The target was a DUF6916 family protein from Undibacterium, or possibly one domain of it.

Target sequence: MLTMTLPTHPIFLTCINHIFQVQAAANNPIALKLTSVSELRESPASSPTHPIAHFSLIFESDQQEALPQQIYRFDNPTTGLFDMFIVPIGPDPVSRQMRYQAIFN

Starting nanobody, numbered sequentially along the chain: QVQLQESGGGLVQAGGSLRLSCAASGYTGVFYFMGWYRQAPGKEREFVAAINVGGSANYADSVKGRFTISRDNAKNTVYLQMNSLKPEDTAVYYCAAVDLSGGQSFYWGQGTQVTVSS

Predicted complex (target, then binder):
């Protein structure tokens, strides 16, 4: 396994408005800003013996071209390196920046 | 306990075709995302193709029109049909899967060698 440990929900909360460098195929990292961390919720499938917590993250980018849905390597001084799956969800209606969502179910 | 096993690699002449398969064991759900990455000697691992649970696929520019990804959700298996192979496609091909239940879990196979001779 070459995968790093994903940061936890409390760690992501400390990183709102932080910049993450994301490795893209062109070998030029792309800066994504973490703009939203949702509340941590128990999944409807959760039980006392099988707790399932879920939350989501929203990132924004200045770049107009959408990154395709993929596992990407993220880097940030607080979290270090980790791999995370994100999907593009379209530009923000106010900022016009491309948005990406990571879902943790 | 989840394991991904690639098969179908080998030696093929340029212009030829291969079909890779990757079967998951130890997992009873349906992976949200399954795909293929490859790594040539001395290079970083690079994305090749992926397909989500709904059948939406995307490809690296270097393989568009030549490679086709498909999946069989009932068997938790993903396939990569590789046509018009070139020497630069020579690499170890790795299967990857993403499980979104309980966070994000990533699974990787051990790889299968594809060698394309001129």
């Amino acid at each position: 396994m070459l995968t790093m440990t994903l940061p936890t929900h409390p760690i992501f909360l400390t990183c709102i408005n932080h910049i993450f460098q994301v490795q893209a195929a062109a070998n030029n990292p792309i800066a994504l800003k973490l703009t939203s961390v949702s509340e941590l919720r128990e999944s409807p499938a959760s039980s006392p013996t099988h707790p399932i917590a879920h939350f989501s993250l929203i990132f924004e980018s200045d770049q107009q071209e959408a990154l395709p849905q993929q596992i990407y390597r993220f880097d940030n001084p607080t979290t270090g390196l980790f791999d995370m799956f994100i999907v593009p969800i379209g530009p923000d209606p106010v900022s016009r920046q491309m948005r990406y969502q990571a879902i943790f179910n | 306990q989840v394991q991904l096993q690639e098969s179908g690699g080998g030696l093929v002449q340029a212009g030829g075709s291969l079909r890779l398969s990757c079967a998951a064991s130890g997992y009873t759900g349906v992976f949200y995302f399954m795909g293929w990455y490859r790594q040539a000697p001395g290079k970083e691992r690079e994305f090749v193709a992926a397909i989500n649970v709904g059948g939406s696929a995307n490809y690296a520019d270097s393989v568009k029109g030549r490679f086709t990804i498909s999946r069989d959700n009932a068997k938790n298996t993903v396939y990569l049909q590789m046509n018009s192979l070139k020497p630069e496609d020579t690499a170890v091909y790795y299967c990857a899967a993403v499980d979104l239940s309980g966070g994000q879990s990533f699974y990787w196979g051990q790889g299968t060698q594809v060698t394309v001779s001129s």

All structures and binding outcomes described here came from computation, and none was measured.

The first mutant carried S105H, in the nanobody's CDR3, where the serine had no stable contact with the target. The swap was predicted to leave binding about the same. The histidine found no lasting partner either, and the starting design remained the parent.

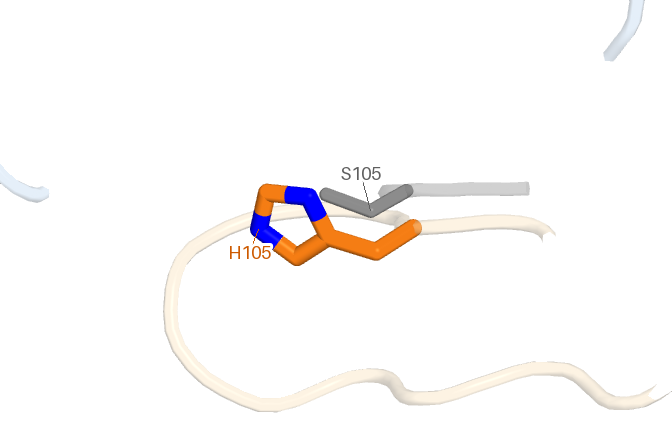
S105H, with no target residue near enough to draw; close-ups show the old side chain in gray, the new one in orange and target residues in blue. In every panel, a dashed line is a polar contact in that particular model; the text goes by what most predictions agree on, which may be fewer bonds.

The next mutant combined N58V in CDR2 with G103N in CDR3. N58 had rested against target P68, and G103 had hydrogen-bonded, backbone to backbone, with target N105. The pair was predicted to diminish binding greatly, and no reliable pose emerged. A side chain at 103 may have disturbed the backbone pairing, although the valine could also have contributed.

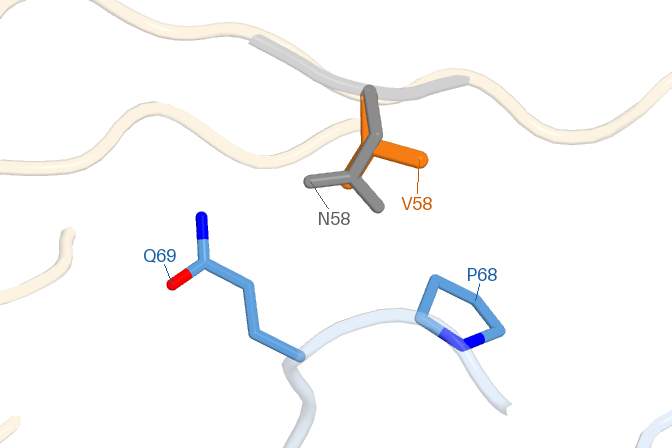
N58V, laid onto the parent's pose, with target P68 and Q69.

F33L in CDR1 was tested with V98F and F106Y in CDR3. All three old residues had touched target F85; F33 also met the target's Q69 and Q70, V98 its I71, and F106 its T3, I71, D83 and M84. This mutant was predicted to bind far worse and could not be placed with confidence. Extra bulk at 98 or 106 may have crowded the largely hydrophobic patch.

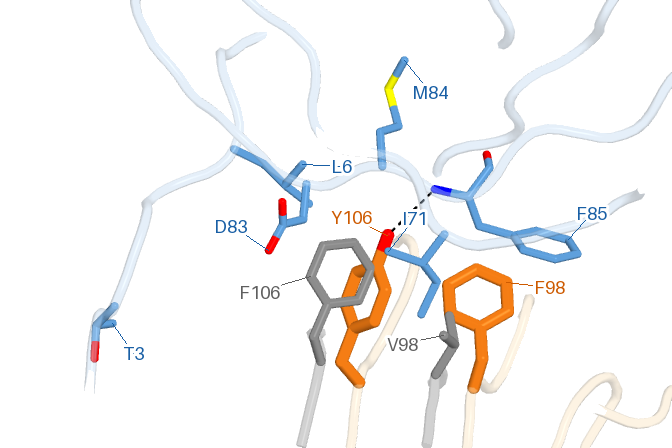
F106Y and V98F, with target T3, I71, D83, M84 and F85.

Another mutant joined F33Y, N58D and S105H. F33 had lain against target Q69, Q70 and F85, and N58 against target P68, while S105 had no steady partner. Together the swaps were predicted to boost binding, and this became the parent. Y33 and D58 kept the old contacts, D58 added a hydrogen bond to target Q69, and H105 remained free. The new bond was a plausible source of the gain, since a carboxylate readily accepts hydrogen bonds from an amide, but it was not tested alone.

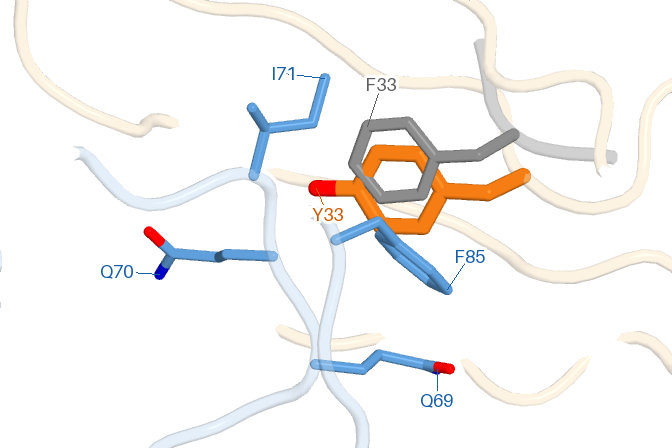
F33Y, with target Q69, Q70, I71 and F85.

D58N was then paired with L100I in CDR3. D58 had contacted target P68 and Q69, and the backbone of L100 had bonded to that of target N105. The combination was predicted to be harmful. I100 preserved the backbone bond, whereas N58 kept P68 but lost the bond to Q69. That loss may have mattered, as may the branching of isoleucine close to the backbone.

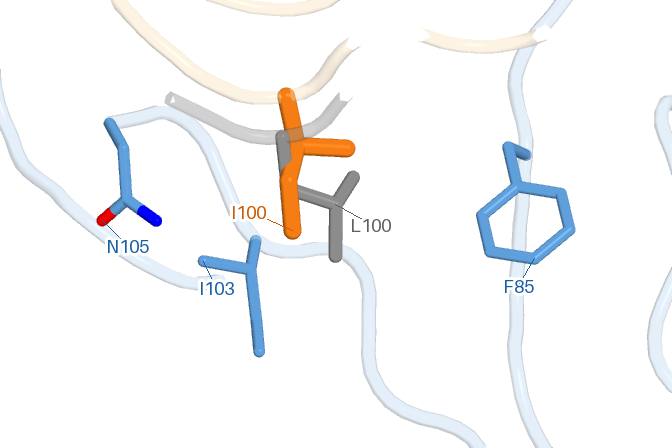
L100I, with target F85, I103 and N105.

Y33L, L100I and F106Y followed. Y33 had covered target Q69, Q70 and F85, L100 had paired with the backbone of target N105, and F106 had sat against target I71, D83, M84 and F85. The mutant was predicted to bind much worse, with no dependable pose. Both mutants combining L33 with Y106 had now fared badly, casting suspicion on those residues without separating them.

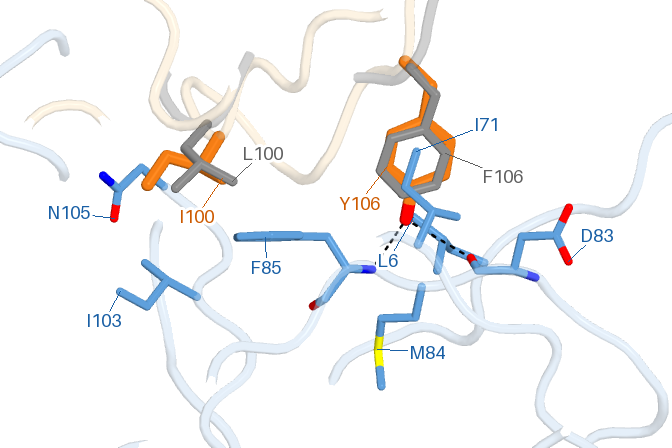
F106Y and L100I, with target I71, D83, M84, F85 and N105.

Y33L was also tried with D58S, replacing the ring that met target Q69, Q70 and F85 and the acid that met target P68 and Q69. These swaps were predicted to be harmless, and the parent was retained. L33 still reached Q69 and F85, S58 only grazed P68 and Q69, and the backbone of nanobody S56 gained a possibly compensating bond to Q69. Leucine was thus tolerable at 33 here, which shifted suspicion for the earlier losses toward the accompanying swaps, notably F106Y.

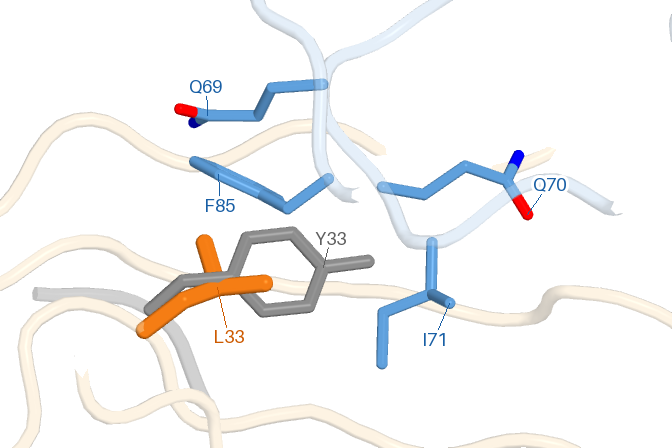
Y33L, with target Q69, Q70, I71 and F85.

N52H in CDR2 came with F106N. N52 had only brushed target Q69, whereas F106 had packed against target I71, D83, M84 and F85. The mutant was predicted to bind better and became the parent. H52 lay against Q69 and hydrogen-bonded to it, while N106 retained only I71. In the framework, R45 gained a salt bridge with target D83, and Y94 packed against target M1 and bonded to its backbone. Nanobody Y33 lost its packing on Q69, and D58 its packing on P68. The smaller residue at 106 may have let the framework approach, although neither swap could be credited alone.

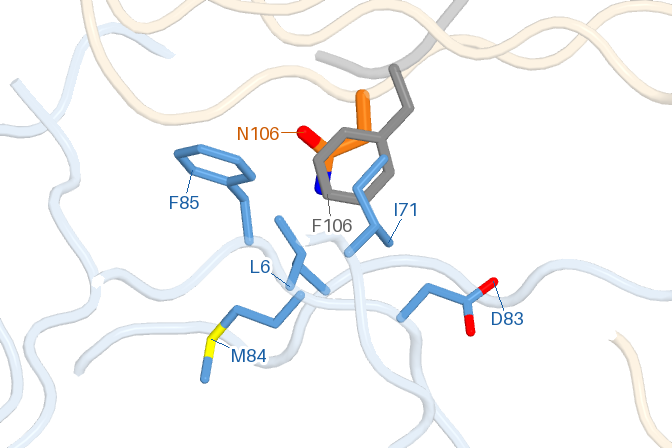
F106N, with target L6, I71, D83, M84 and F85.

H52D, alone, replaced the histidine that had packed against and bonded to target Q69. It was predicted to be helpful and was carried into a new parent. The aspartate kept the hydrogen bond without the packing, suggesting that a compact, charged acceptor suited the glutamine's amide better than a ring did.

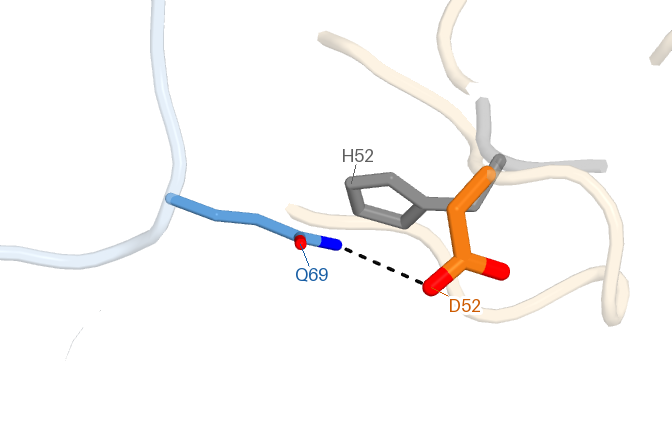
H52D, with target Q69.

G103Y put a large ring on the residue whose backbone had paired with target N105. This single swap was predicted to diminish binding sharply. Y103 met target L6, F55 and F104 and bonded to the backbone of target P7, while nanobody G102 and N106 gained bonds to the backbones of target N105 and D83, respectively. However, position 103 lost its own pairing, and nanobody H105 lost the contacts it had by then formed with target H50 and P51. The loop probably needed glycine's small size or flexibility.

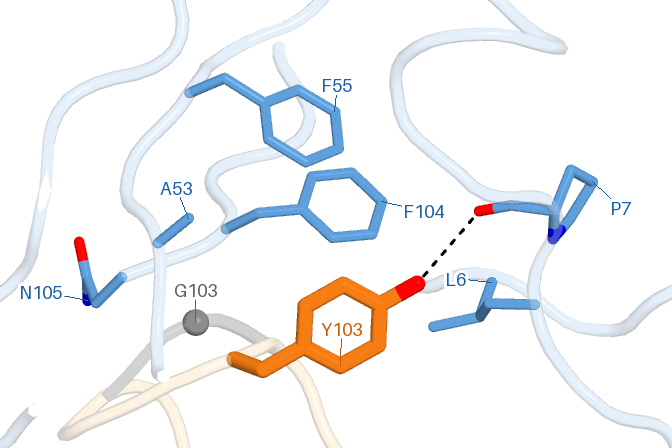
G103Y, with target L6, P7, F55, F104 and N105.

D52N, D58N and N106F restored three starting residues. D52 had bonded to target Q69, D58 had lightly touched target P68 and Q70, and N106 had rested on target I71. The mutant was predicted to bind far worse and had no convincing pose. Undoing earlier gains plausibly contributed, but the contacts did not explain why a sequence so close to the start lost its pose.

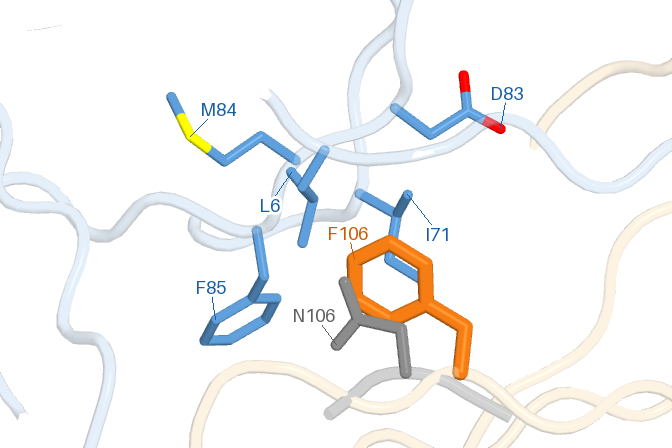
N106F, with target L6, I71, D83, M84 and F85.

V30T altered a CDR1 residue with no persistent target contact. It was predicted to be harmless and was not retained. The threonine also stayed clear of the target, so its hydroxyl presumably had little to add.

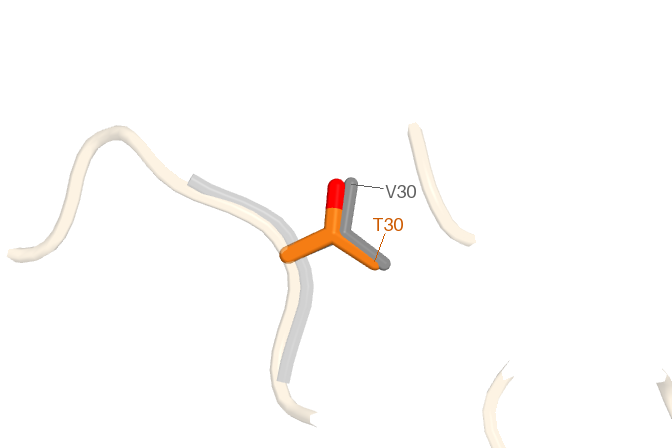
V30T, with no target residue near enough to draw.

L100T, G102F and N106W all fell in CDR3. L100 had touched target F85 and bonded through its backbone to target N105, G102 had skimmed target P51, I52, H54 and N105, and N106 had met target I71. The set was predicted to be very harmful, and the pose shifted. T100 kept only F85, F102 packed against and bonded to N105, and W106 met target L6 and D83. Nanobody Q104 gained backbone pairing with target I103 and N105, but Y33, Y37 and R45 lost contacts with target F85, I71 and M1, respectively. The two large rings may have pushed the nanobody out of place.

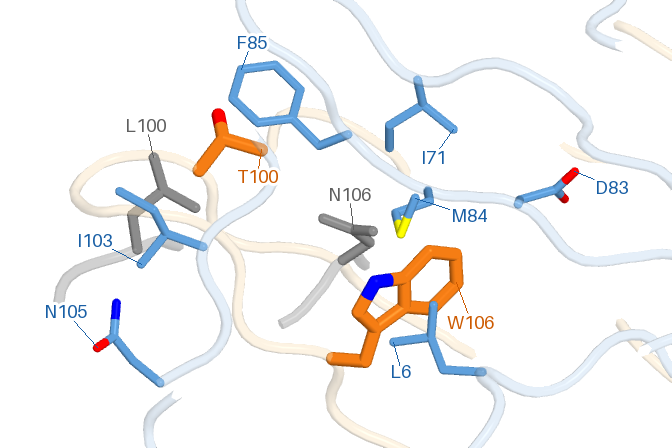
N106W and L100T, with target L6, I71, D83, F85 and N105.

L100F, G103Y and N106D replaced residues that had contacted, respectively, target F85 and N105, the N105 backbone, and I71. This mutant was predicted to bind much worse, and its placement was uncertain. G103Y had already been costly alone and may have sufficed; an acid at 106 might also have been repelled by target D83.

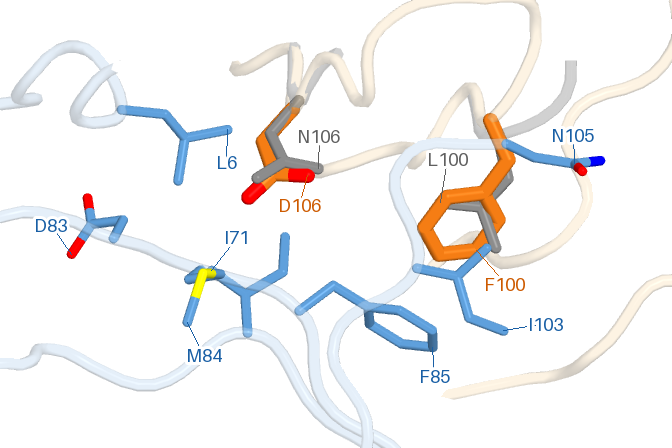
L100F and N106D, laid onto the parent's pose, with target I71, D83, F85 and N105.

V53I lengthened a CDR2 side chain that had no steady contact with the target. It was predicted to make little difference to binding, and the parent stood. The isoleucine likewise found no partner, probably leaving the interface undisturbed.

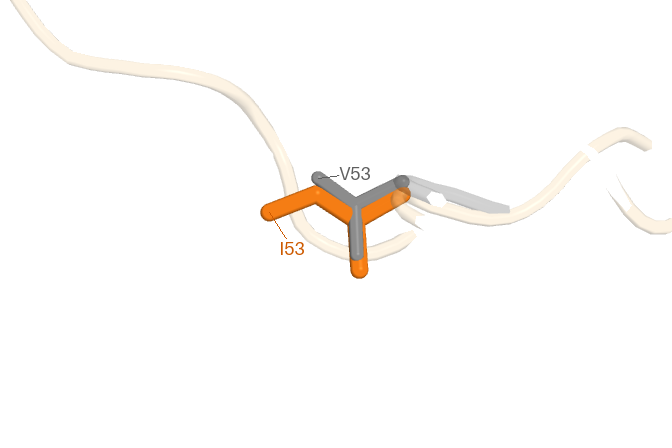
V53I, with no target residue near enough to draw.

L100Y, G102Q and Y107L again changed CDR3. L100 had engaged target F85 and N105, G102 had lain loosely by target P51, I52, H54 and N105, and Y107 had grazed target H50. The swaps were predicted to diminish binding severely. Y100 packed against target I103 and N105 but lost F85 and the backbone bond, Q102 scarcely reached N105, and L107 had no stable contact. Nanobody Y32 gained a bond to target Q69, and N106 one to the backbone of target D83, but H105 lost target H50 and P51. Added bulk may have distorted the loop.

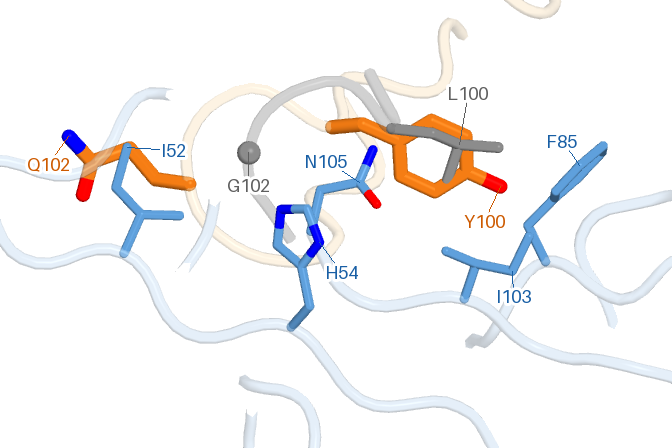
L100Y and G102Q, with target I52, H54, F85, I103 and N105.

The best design overall was the parent produced by H52D. It differed from the start by F33Y, N52D, N58D, S105H and F106N, had a confidently modelled interface, and was predicted to bind far better.

Final sequence: QVQLQESGGGLVQAGGSLRLSCAASGYTGVFYYMGWYRQAPGKEREFVAAIDVGGSADYADSVKGRFTISRDNAKNTVYLQMNSLKPEDTAVYYCAAVDLSGGQHNYWGQGTQVTVSS

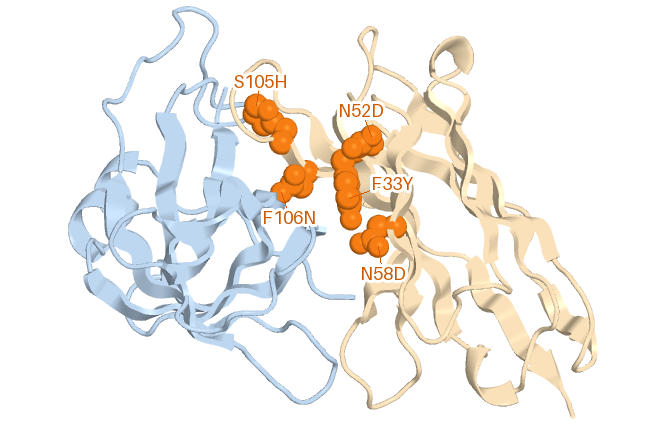
The final complex, with the target in pale blue, the nanobody in pale orange and side chains that differ from the start as orange spheres.

The predictions favored a binder that covered target I71 and F85 with aromatic and aliphatic side chains, here Y32, Y33, V98 and L100, while F47 met target Q70. Target Q69 was best served by a small hydrogen-bond acceptor, aspartate at 52. In CDR3, L100 and G103 bonded through their backbones to target N105, Q104 packed against target L6, F85 and F104 and bonded to the backbones of F85 and I103, and H105 met target H50 and P51. The best designs had a small, neutral asparagine at 106 and a framework that joined the interface, with Y37 bonding to the backbone of target I71, R45 pairing with target D83 despite the like charge of nearby target R73, and Y94 and W108 resting on target M1.

The clearest thing to avoid was bulk in place of the nanobody's G103. Replacing L100 or G102, or putting tyrosine or tryptophan at 106, also accompanied predicted losses, though only in combination with other swaps. Conservative changes at 30 and 53, which lacked target contacts, offered no predicted gain.